Student: What surface does this minibinder cover on its target, a UspA domain-containing protein from Alcaligenaceae?

Target: MFKHMLIPIDGSEPSFAAARPAVALARDMRAKVTFLTVTHPFRMLSAEADQIERVRDEYKAYQHDHAQQYLGWAKEICQAADVECEGVEVEHDHPHEAIIEAARKRGCDVIAMGSHGFGGVKAVILGSVTQKVLTHCHIPVLVYR

Starting binder: EEEEEEEDREERLVAAPVRFGRHEFVMYWRVRVPRRPRRSGLYRFTVRFRDADGNELRAVAVVRLRKAR

This is the structural model for those sequences.
Amino acid sequence: MFKHMLIPIDGSEPSFAAARPAVALARDMRAKVTFLTVTHPFRMLSAEADQIERVRDEYKAYQHDHAQQYLGWAKEICQAADVECEGVEVEHDHPHEAIIEAARKRGCDVIAMGSHGFGGVKAVILGSVTQKVLTHCHIPVLVYR
Amino acid sequence: EEEEEEEDREERLVAAPVRFGRHEFVMYWRVRVPRRPRRSGLYRFTVRFRDADGNELRAVAVVRLRKAR
Repeated sequence: MFKHMLIPIDGSEPSFAAARPAVALARDMRAKVTFLTVTHPFRMLSAEADQIERVRDEYKAYQHDHAQQYLGWAKEICQAADVECEGVEVEHDHPHEAIIEAARKRGCDVIAMGSHGFGGVKAVILGSVTQKVLTHCHIPVLVYR
Repeated sequence: EEEEEEEDREERLVAAPVRFGRHEFVMYWRVRVPRRPRRSGLYRFTVRFRDADGNELRAVAVVRLRKAR
């Protein structure tokens, strides 16, 4: 029986489409949910440090605002389904590493992710982050259409 | 989920479609298989979960293994 589900949300339609059915499964198993959004670190080369710092701060604020919007939406889904949940924002260069580490750190026993597949195992088309999670993760991964 | 004592085994990623009530997804998980199977053939791996009401969710994957040369 699953006890703690990690649901990554990156603002893409597949990640949003996966959230509701994943929370419904968690509800039926009485599992708690952690929503995770991963923000990308600012990377820029410039000779002008003052301009870099201001641009970096604006970029980080933009990333944070979107992450909080996604997590807010996710918490409403859990509240409507009476599922215990939390939202986590992590800054990381490699989303699949952040996903796997968050699952380990929080004691998640399952990850639920979206896909662009055609249906069936042989016809499923997976996004690059999903493929990397499957390659490196040692707990079950549920992939939703 | 089952843990087995390791004895010349390796992990392999398997997948199975799951339909359980209104739930539909593909489950991916790792199974431990012999690195050197004694026989070639089809190996079946089943994972079972129960919901809060005691209803069983099952995922069944079949893997073809070949005797190492």

Tutor: It covers a strand and the neighboring helices and loops. The binder's second strand pairs with the target's, with backbone hydrogen bonds from binder Val26 and Tyr28 to target Val143 and Val141. Around this pairing lie the target's hydrophobic Phe2, Leu25, Leu134, Pro140, Leu142 and Tyr144. Every structure and binding effect we discuss is computed, not measured.

Student: What does F49N+R50M do to binding strength?

Tutor: Predicted strength is about the same, so the starting binder remains the parent sequence. In the binder's third strand, Phe49 rests against target Phe2, whereas Asn49 hydrogen-bonds to the backbone of target Met1 and Phe2. Binder Met27 also reaches Phe2, and these contacts may offset the missing ring. Binder position 50 only grazes the target either way.

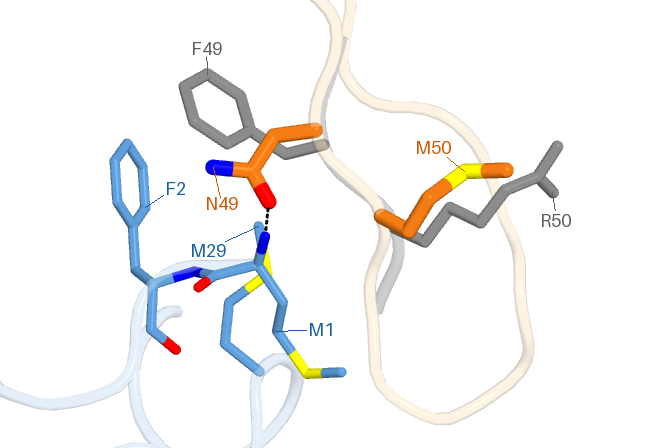
F49N+R50M is shown with old side chains in gray, new ones in orange, and target Met1, Phe2 and Met29 in blue. Throughout, dashed lines are the polar contacts of just the one model drawn; the text follows the consensus of the predictions, so the two can differ.

Student: Does the M27V+A52E variant hold on as well as the parent sequence?

Tutor: No, it is predicted to hold less well. The shorter binder Val27 keeps target Leu142 but loses Pro140. In a binder loop, Glu52 forms a salt bridge with target Arg30 but lacks Ala52's backbone hydrogen bond to target Asp28. Either change could be responsible.

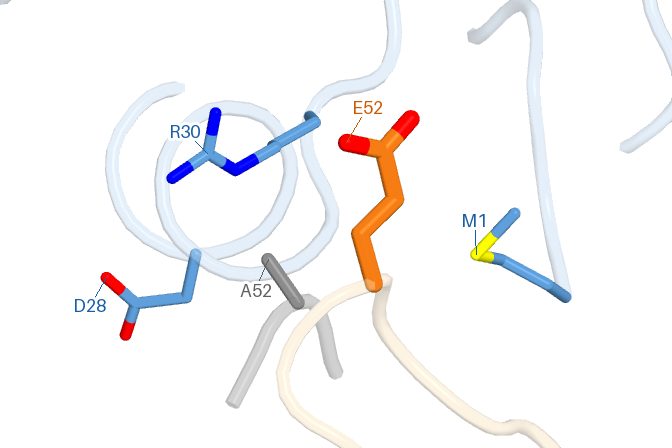
A52E is shown with target Met1, Asp28 and Arg30.

Student: With W29F+R30W, would the complex be more or less stable?

Tutor: About equally stable in the model. Binder Phe29 loses the tryptophan's contact with target Pro140. Binder Arg30 hydrogen-bonds to the backbone of target Leu134, Thr135 and Cys137; Trp30 keeps only the Cys137 bond but lies against Thr135 and His138, which may compensate.

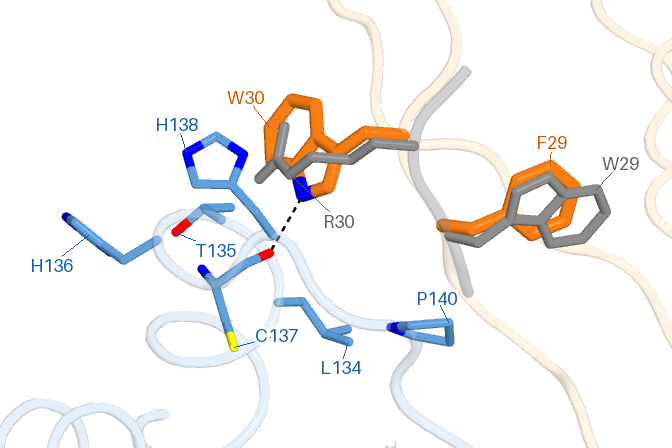
W29F+R30W is shown with target Leu134 through His138 and Pro140.

Student: Would F25I+R50M make the binder hold more firmly?

Tutor: No, the predicted hold is far weaker. Binder Phe25, in the second strand, bridges target Leu25, Leu142 and Tyr144. Ile25 misses Leu25, and binder His23 also loses its packing against that target helix, while binder Met50 touches target Met1. The ring may be needed to span helix and strand, though this pair does not isolate it.

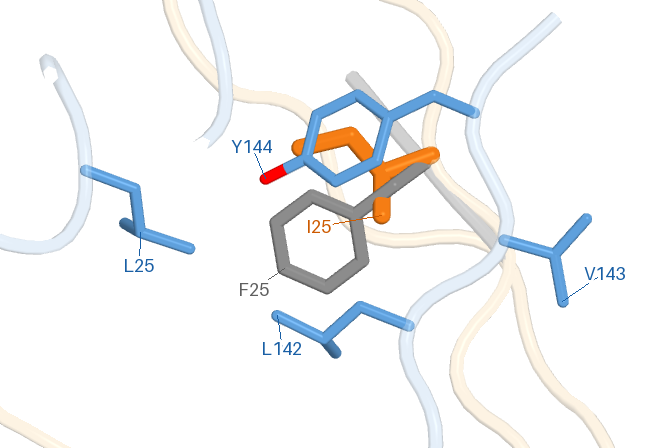
F25I is shown with target Leu25, Leu142, Val143 and Tyr144.

Student: How does V26I+R30Q affect binding strength?

Tutor: Computed strength hardly moves. Binder Ile26 preserves the backbone pairing with target Val143. Binder Gln30 keeps only the hydrogen bond to target Leu134, and binder Ala52 loses target Asp28 and Arg30. New packing on target Met1 and Phe2 may balance those losses.

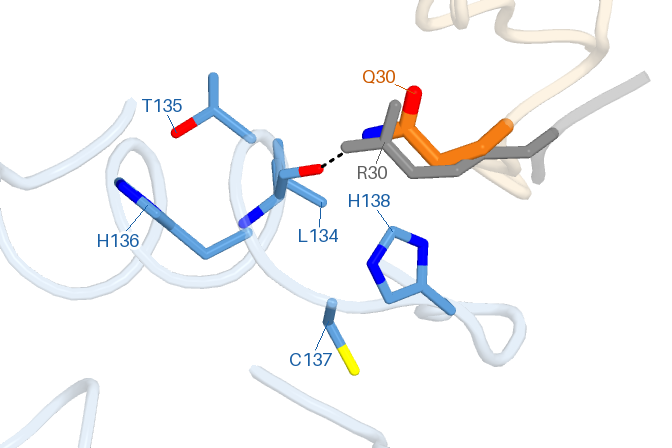
R30Q is shown with target Leu134 through His138.

Student: Does H23L+F49Y keep the same grip on the target?

Tutor: No, the predicted grip is weaker. Binder Leu23 still covers target Ala24 and Leu25 and adds Pro21, but cannot make His23's hydrogen bond to target Asp28. Binder Ala52 loses its bond to Asp28 too. Binder Tyr49 keeps target Phe2 and adds Met1. Perhaps the extra packing cannot replace those polar contacts.

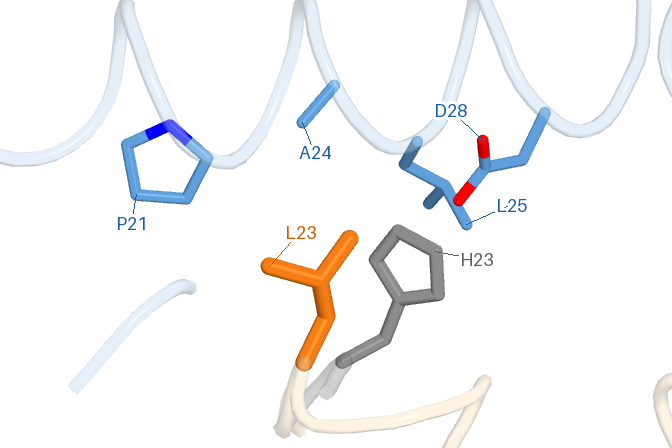
H23L is shown with target Pro21, Ala24, Leu25 and Asp28.

Student: Would F25N+R30Y make the complex more or less stable?

Tutor: Far less stable, by prediction. The binder cannot be placed reliably, so its new contacts are unknown. A small polar asparagine plausibly suits target Leu25, Leu142 and Tyr144 poorly, but replacing binder Arg30, with its hydrogen bonds to the target backbone, may also contribute.

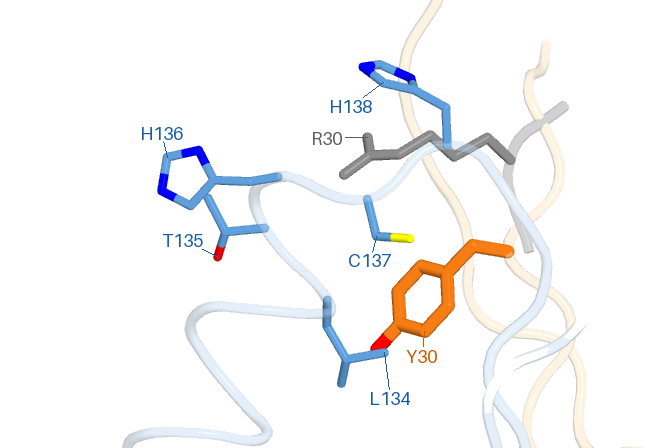
R30Y is laid onto the parent sequence's pose beside target Leu134 through His138.

Student: Would the binder hold more firmly with V26I+Y28F?

Tutor: No, it is expected to hold about as firmly. Binder Ile26 adds contacts with target Phe118 and Val124. Binder Phe28 sits against target Leu134 and Val143 just as tyrosine does, suggesting the hydroxyl is dispensable. Both positions keep their backbone pairing.

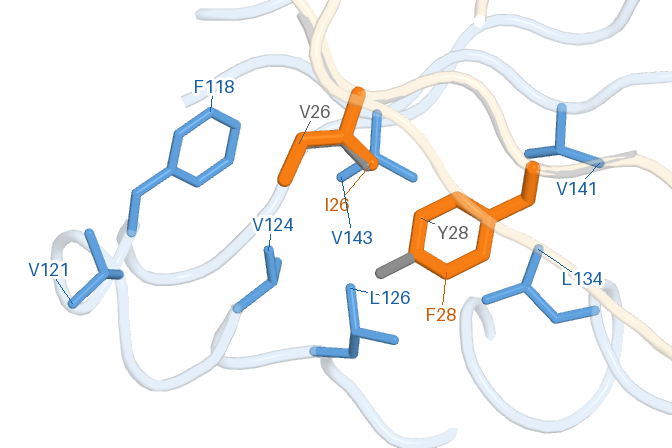
V26I+Y28F is shown with target residues including Phe118, Val124, Leu134, Val141 and Val143.

Student: What is the impact of H23G+F25L on binding?

Tutor: Predicted strength falls sharply. Lacking a side chain, binder Gly23 gives up target Ala24, Leu25 and Asp28. Binder Leu25 keeps target Leu142 and Tyr144 but falls short of target Leu25. Both changes remove contacts with the same helix, and binder Phe20 meeting that helix apparently does not make up for them.

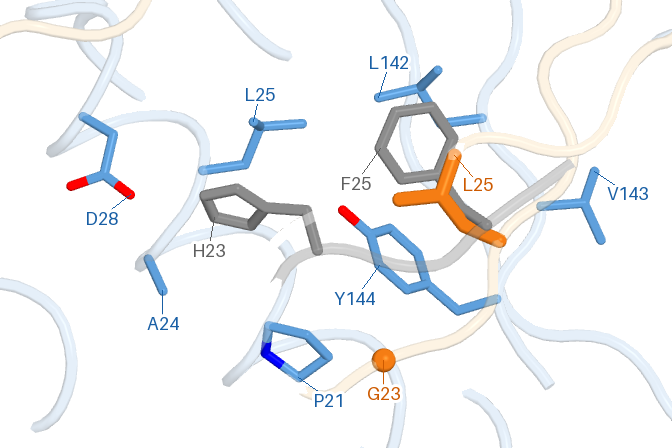
H23G+F25L is shown with target residues including Ala24, Leu25, Asp28, Leu142 and Tyr144.

Student: Does the H23I+D51Y variant hold on as well as before?

Tutor: No, less well in the model. Binder Ile23 touches target Pro21 in place of Ala24, Leu25 and Asp28. Binder Tyr51 leans on Asp28, which the original aspartate only brushes. This again hints that the histidine's mix of packing and hydrogen bonding matters, although tyrosine could share the blame.

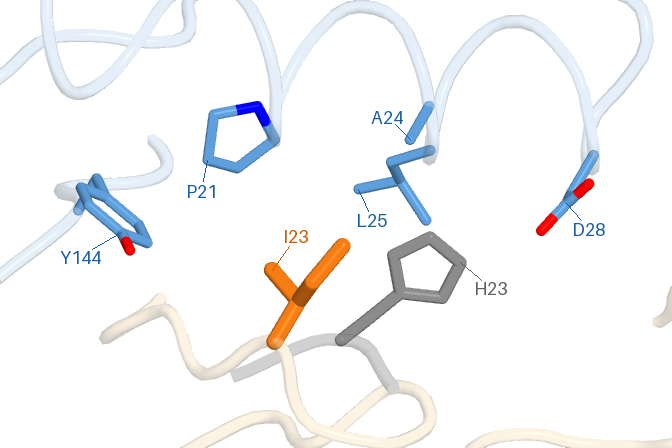
H23I is shown with target Pro21, Ala24, Leu25, Asp28 and Tyr144.

Student: If A16L+V26Y goes in, is the complex more or less stable?

Tutor: Much less stable, the prediction says. Binder position 16, in the first strand, has no lasting target contact before or after. Binder Tyr26 keeps the pairing with target Val143, touches Val124 and hydrogen-bonds to the Lys122 backbone. These contacts do not explain the drop.

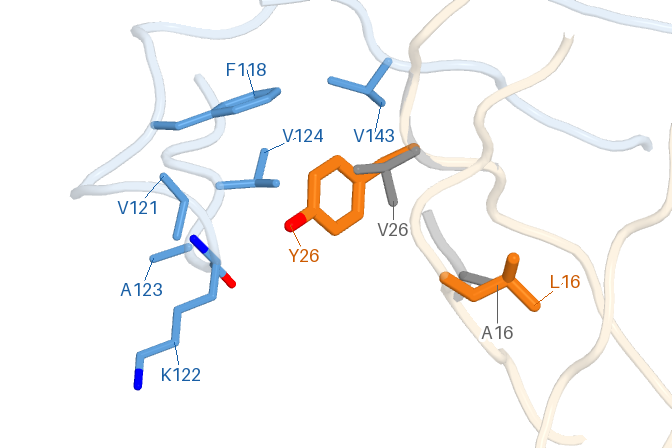
A16L+V26Y is shown with target Phe118, Val121 through Val124, and Val143.

Student: Would M27F+F49L give a firmer hold?

Tutor: No, a looser one is predicted. Binder Phe27 keeps methionine's contacts with target Pro140 and Leu142 and adds Phe2, which binder Leu49 still touches as Phe49 does. Both changes keep this patch hydrophobic, and the contacts offer no clear cause.

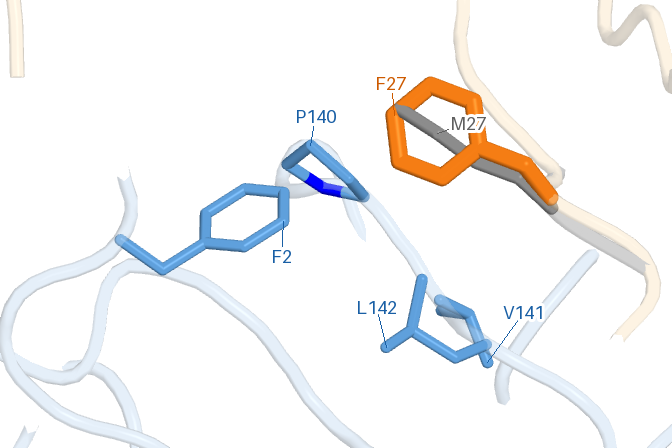
M27F is shown with target Phe2, Pro140, Val141 and Leu142.

Student: What happens to binding strength with A15S+V26I?

Tutor: It is essentially unaffected in the model, and the parent sequence is still the starting binder. Neither alanine nor serine at binder position 15 engages the target steadily. Binder Ile26 keeps its backbone bond to target Val143 and reaches Phe118, with no evident net benefit.

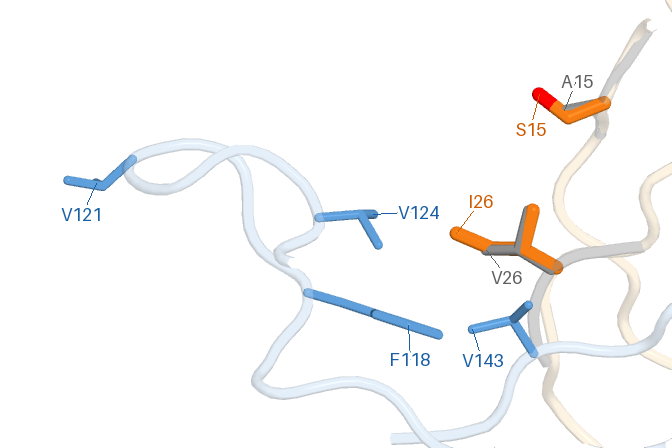
A15S+V26I is shown with target Phe118, Val121, Val124 and Val143.

Student: Does L13V+L57V hold the target as well as the parent sequence?

Tutor: Yes, and it is predicted to hold better, so it becomes the parent sequence. Binder Val13, in the first strand, retreats from target Leu134, and binder Val57, in the fourth, loses target Met29. Binder Glu11 also loses its hydrogen bond to target His138. However, binder Phe20 now meets target Leu25 and Met29, and binder Phe49 meets Met29 too. The shorter side chains may let these rings settle closer.

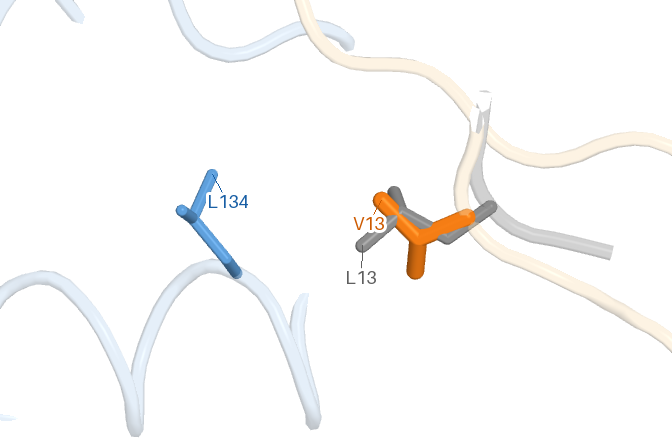
L13V is shown with target Leu134.

Student: Would adding R30V+A52W leave the complex more or less stable?

Tutor: Far less stable, as modelled. Binder Val30 loses arginine's hydrogen bonds to the backbone of target Thr135 and Cys137 and scarcely reaches His138. Binder Trp52 keeps target Asp28 and Arg30 but trades Met29 for Met1. Lost hydrogen bonds, added loop bulk or both could be the cause.

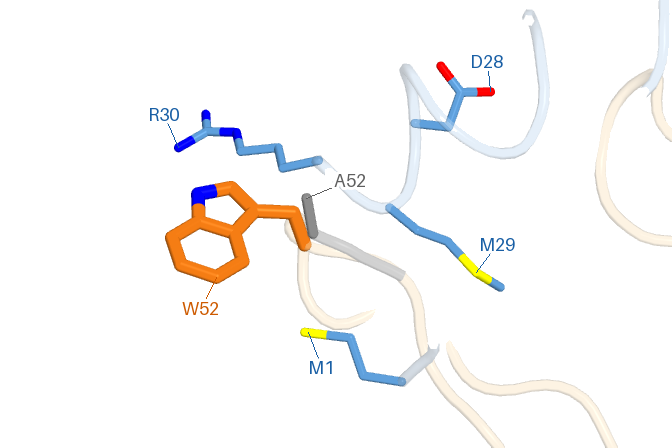
A52W is shown with target Met1, Asp28, Met29 and Arg30.

Student: With V26I+V47Y, would the binder hold more firmly?

Tutor: Yes, more firmly by prediction, and both changes join the parent sequence. Binder Ile26 adds target Phe118. In the binder's third strand, Val47 makes no lasting target contact, whereas Tyr47 reaches target Phe2 and Pro140; binder Met27 also gains Phe2. Earlier variants containing V26I are neutral, which hints at the tyrosine, but their background differs and neither change is isolated.

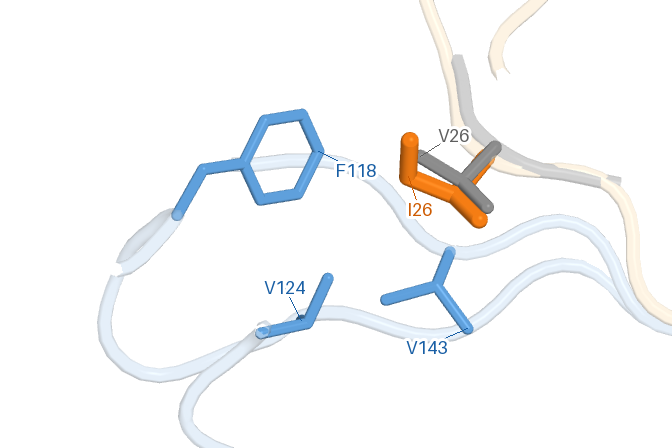
V26I is shown with target Phe118, Val124 and Val143.

Student: What effect does Y28F+V57A have on binding strength?

Tutor: Predicted strength stays about level, so the parent sequence is kept. Binder Phe28 preserves tyrosine's packing against target Leu134 and Val143 and its backbone bond to Val141. Binder position 57 has no steady target partner as valine or alanine, so trimming it probably costs little.

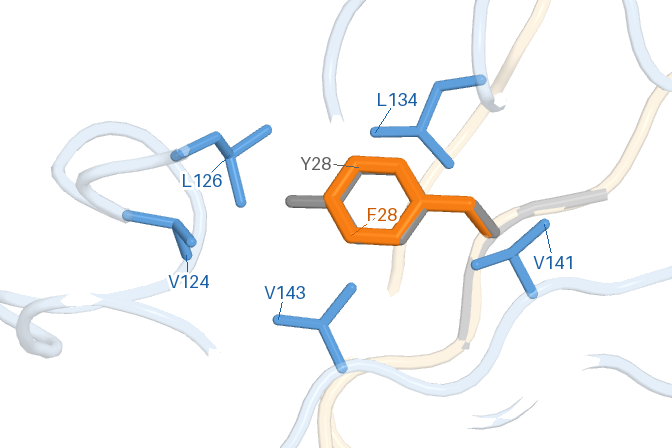
Y28F is shown with target Val124, Leu126, Leu134, Val141 and Val143.

Student: Which design comes out best overall?

Tutor: The starting binder with L13V+V26I+V47Y+L57V, whose interface is confidently predicted: EEEEEEEDREERVVAAPVRFGRHEFIMYWRVRVPRRPRRSGLYRFTYRFRDADGNEVRAVAVVRLRKAR

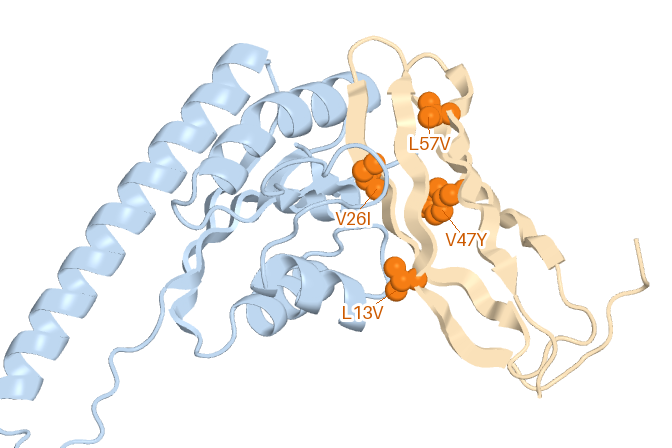
The final complex is shown with the target in pale blue, the binder in pale orange, and side chains that differ from the start as orange spheres.

Student: So what does this target want from a binder?

Tutor: The predictions favor a strand paired with target Val141 and Val143, flanked by hydrophobic packing. On the binder, that means valine or isoleucine at 26, methionine at 27, and tyrosine or phenylalanine at 28. They favor binder Phe25 spanning target Leu25, Leu142 and Tyr144, and binder His23 hydrogen-bonding to target Asp28. At binder position 30, arginine, glutamine and tryptophan all appear acceptable, each donating a hydrogen bond to the target backbone.

The best design also places binder Tyr47 and Phe49 against target Phe2, with valines at binder positions 13 and 57 and a small Ala52 in the loop.

Because the changes come in pairs, individual warnings are inferences. Still, the predictions argue against replacing binder His23, Phe25 or Met27, and against tyrosine at 26, valine or tyrosine at 30, and glutamate or tryptophan at 52.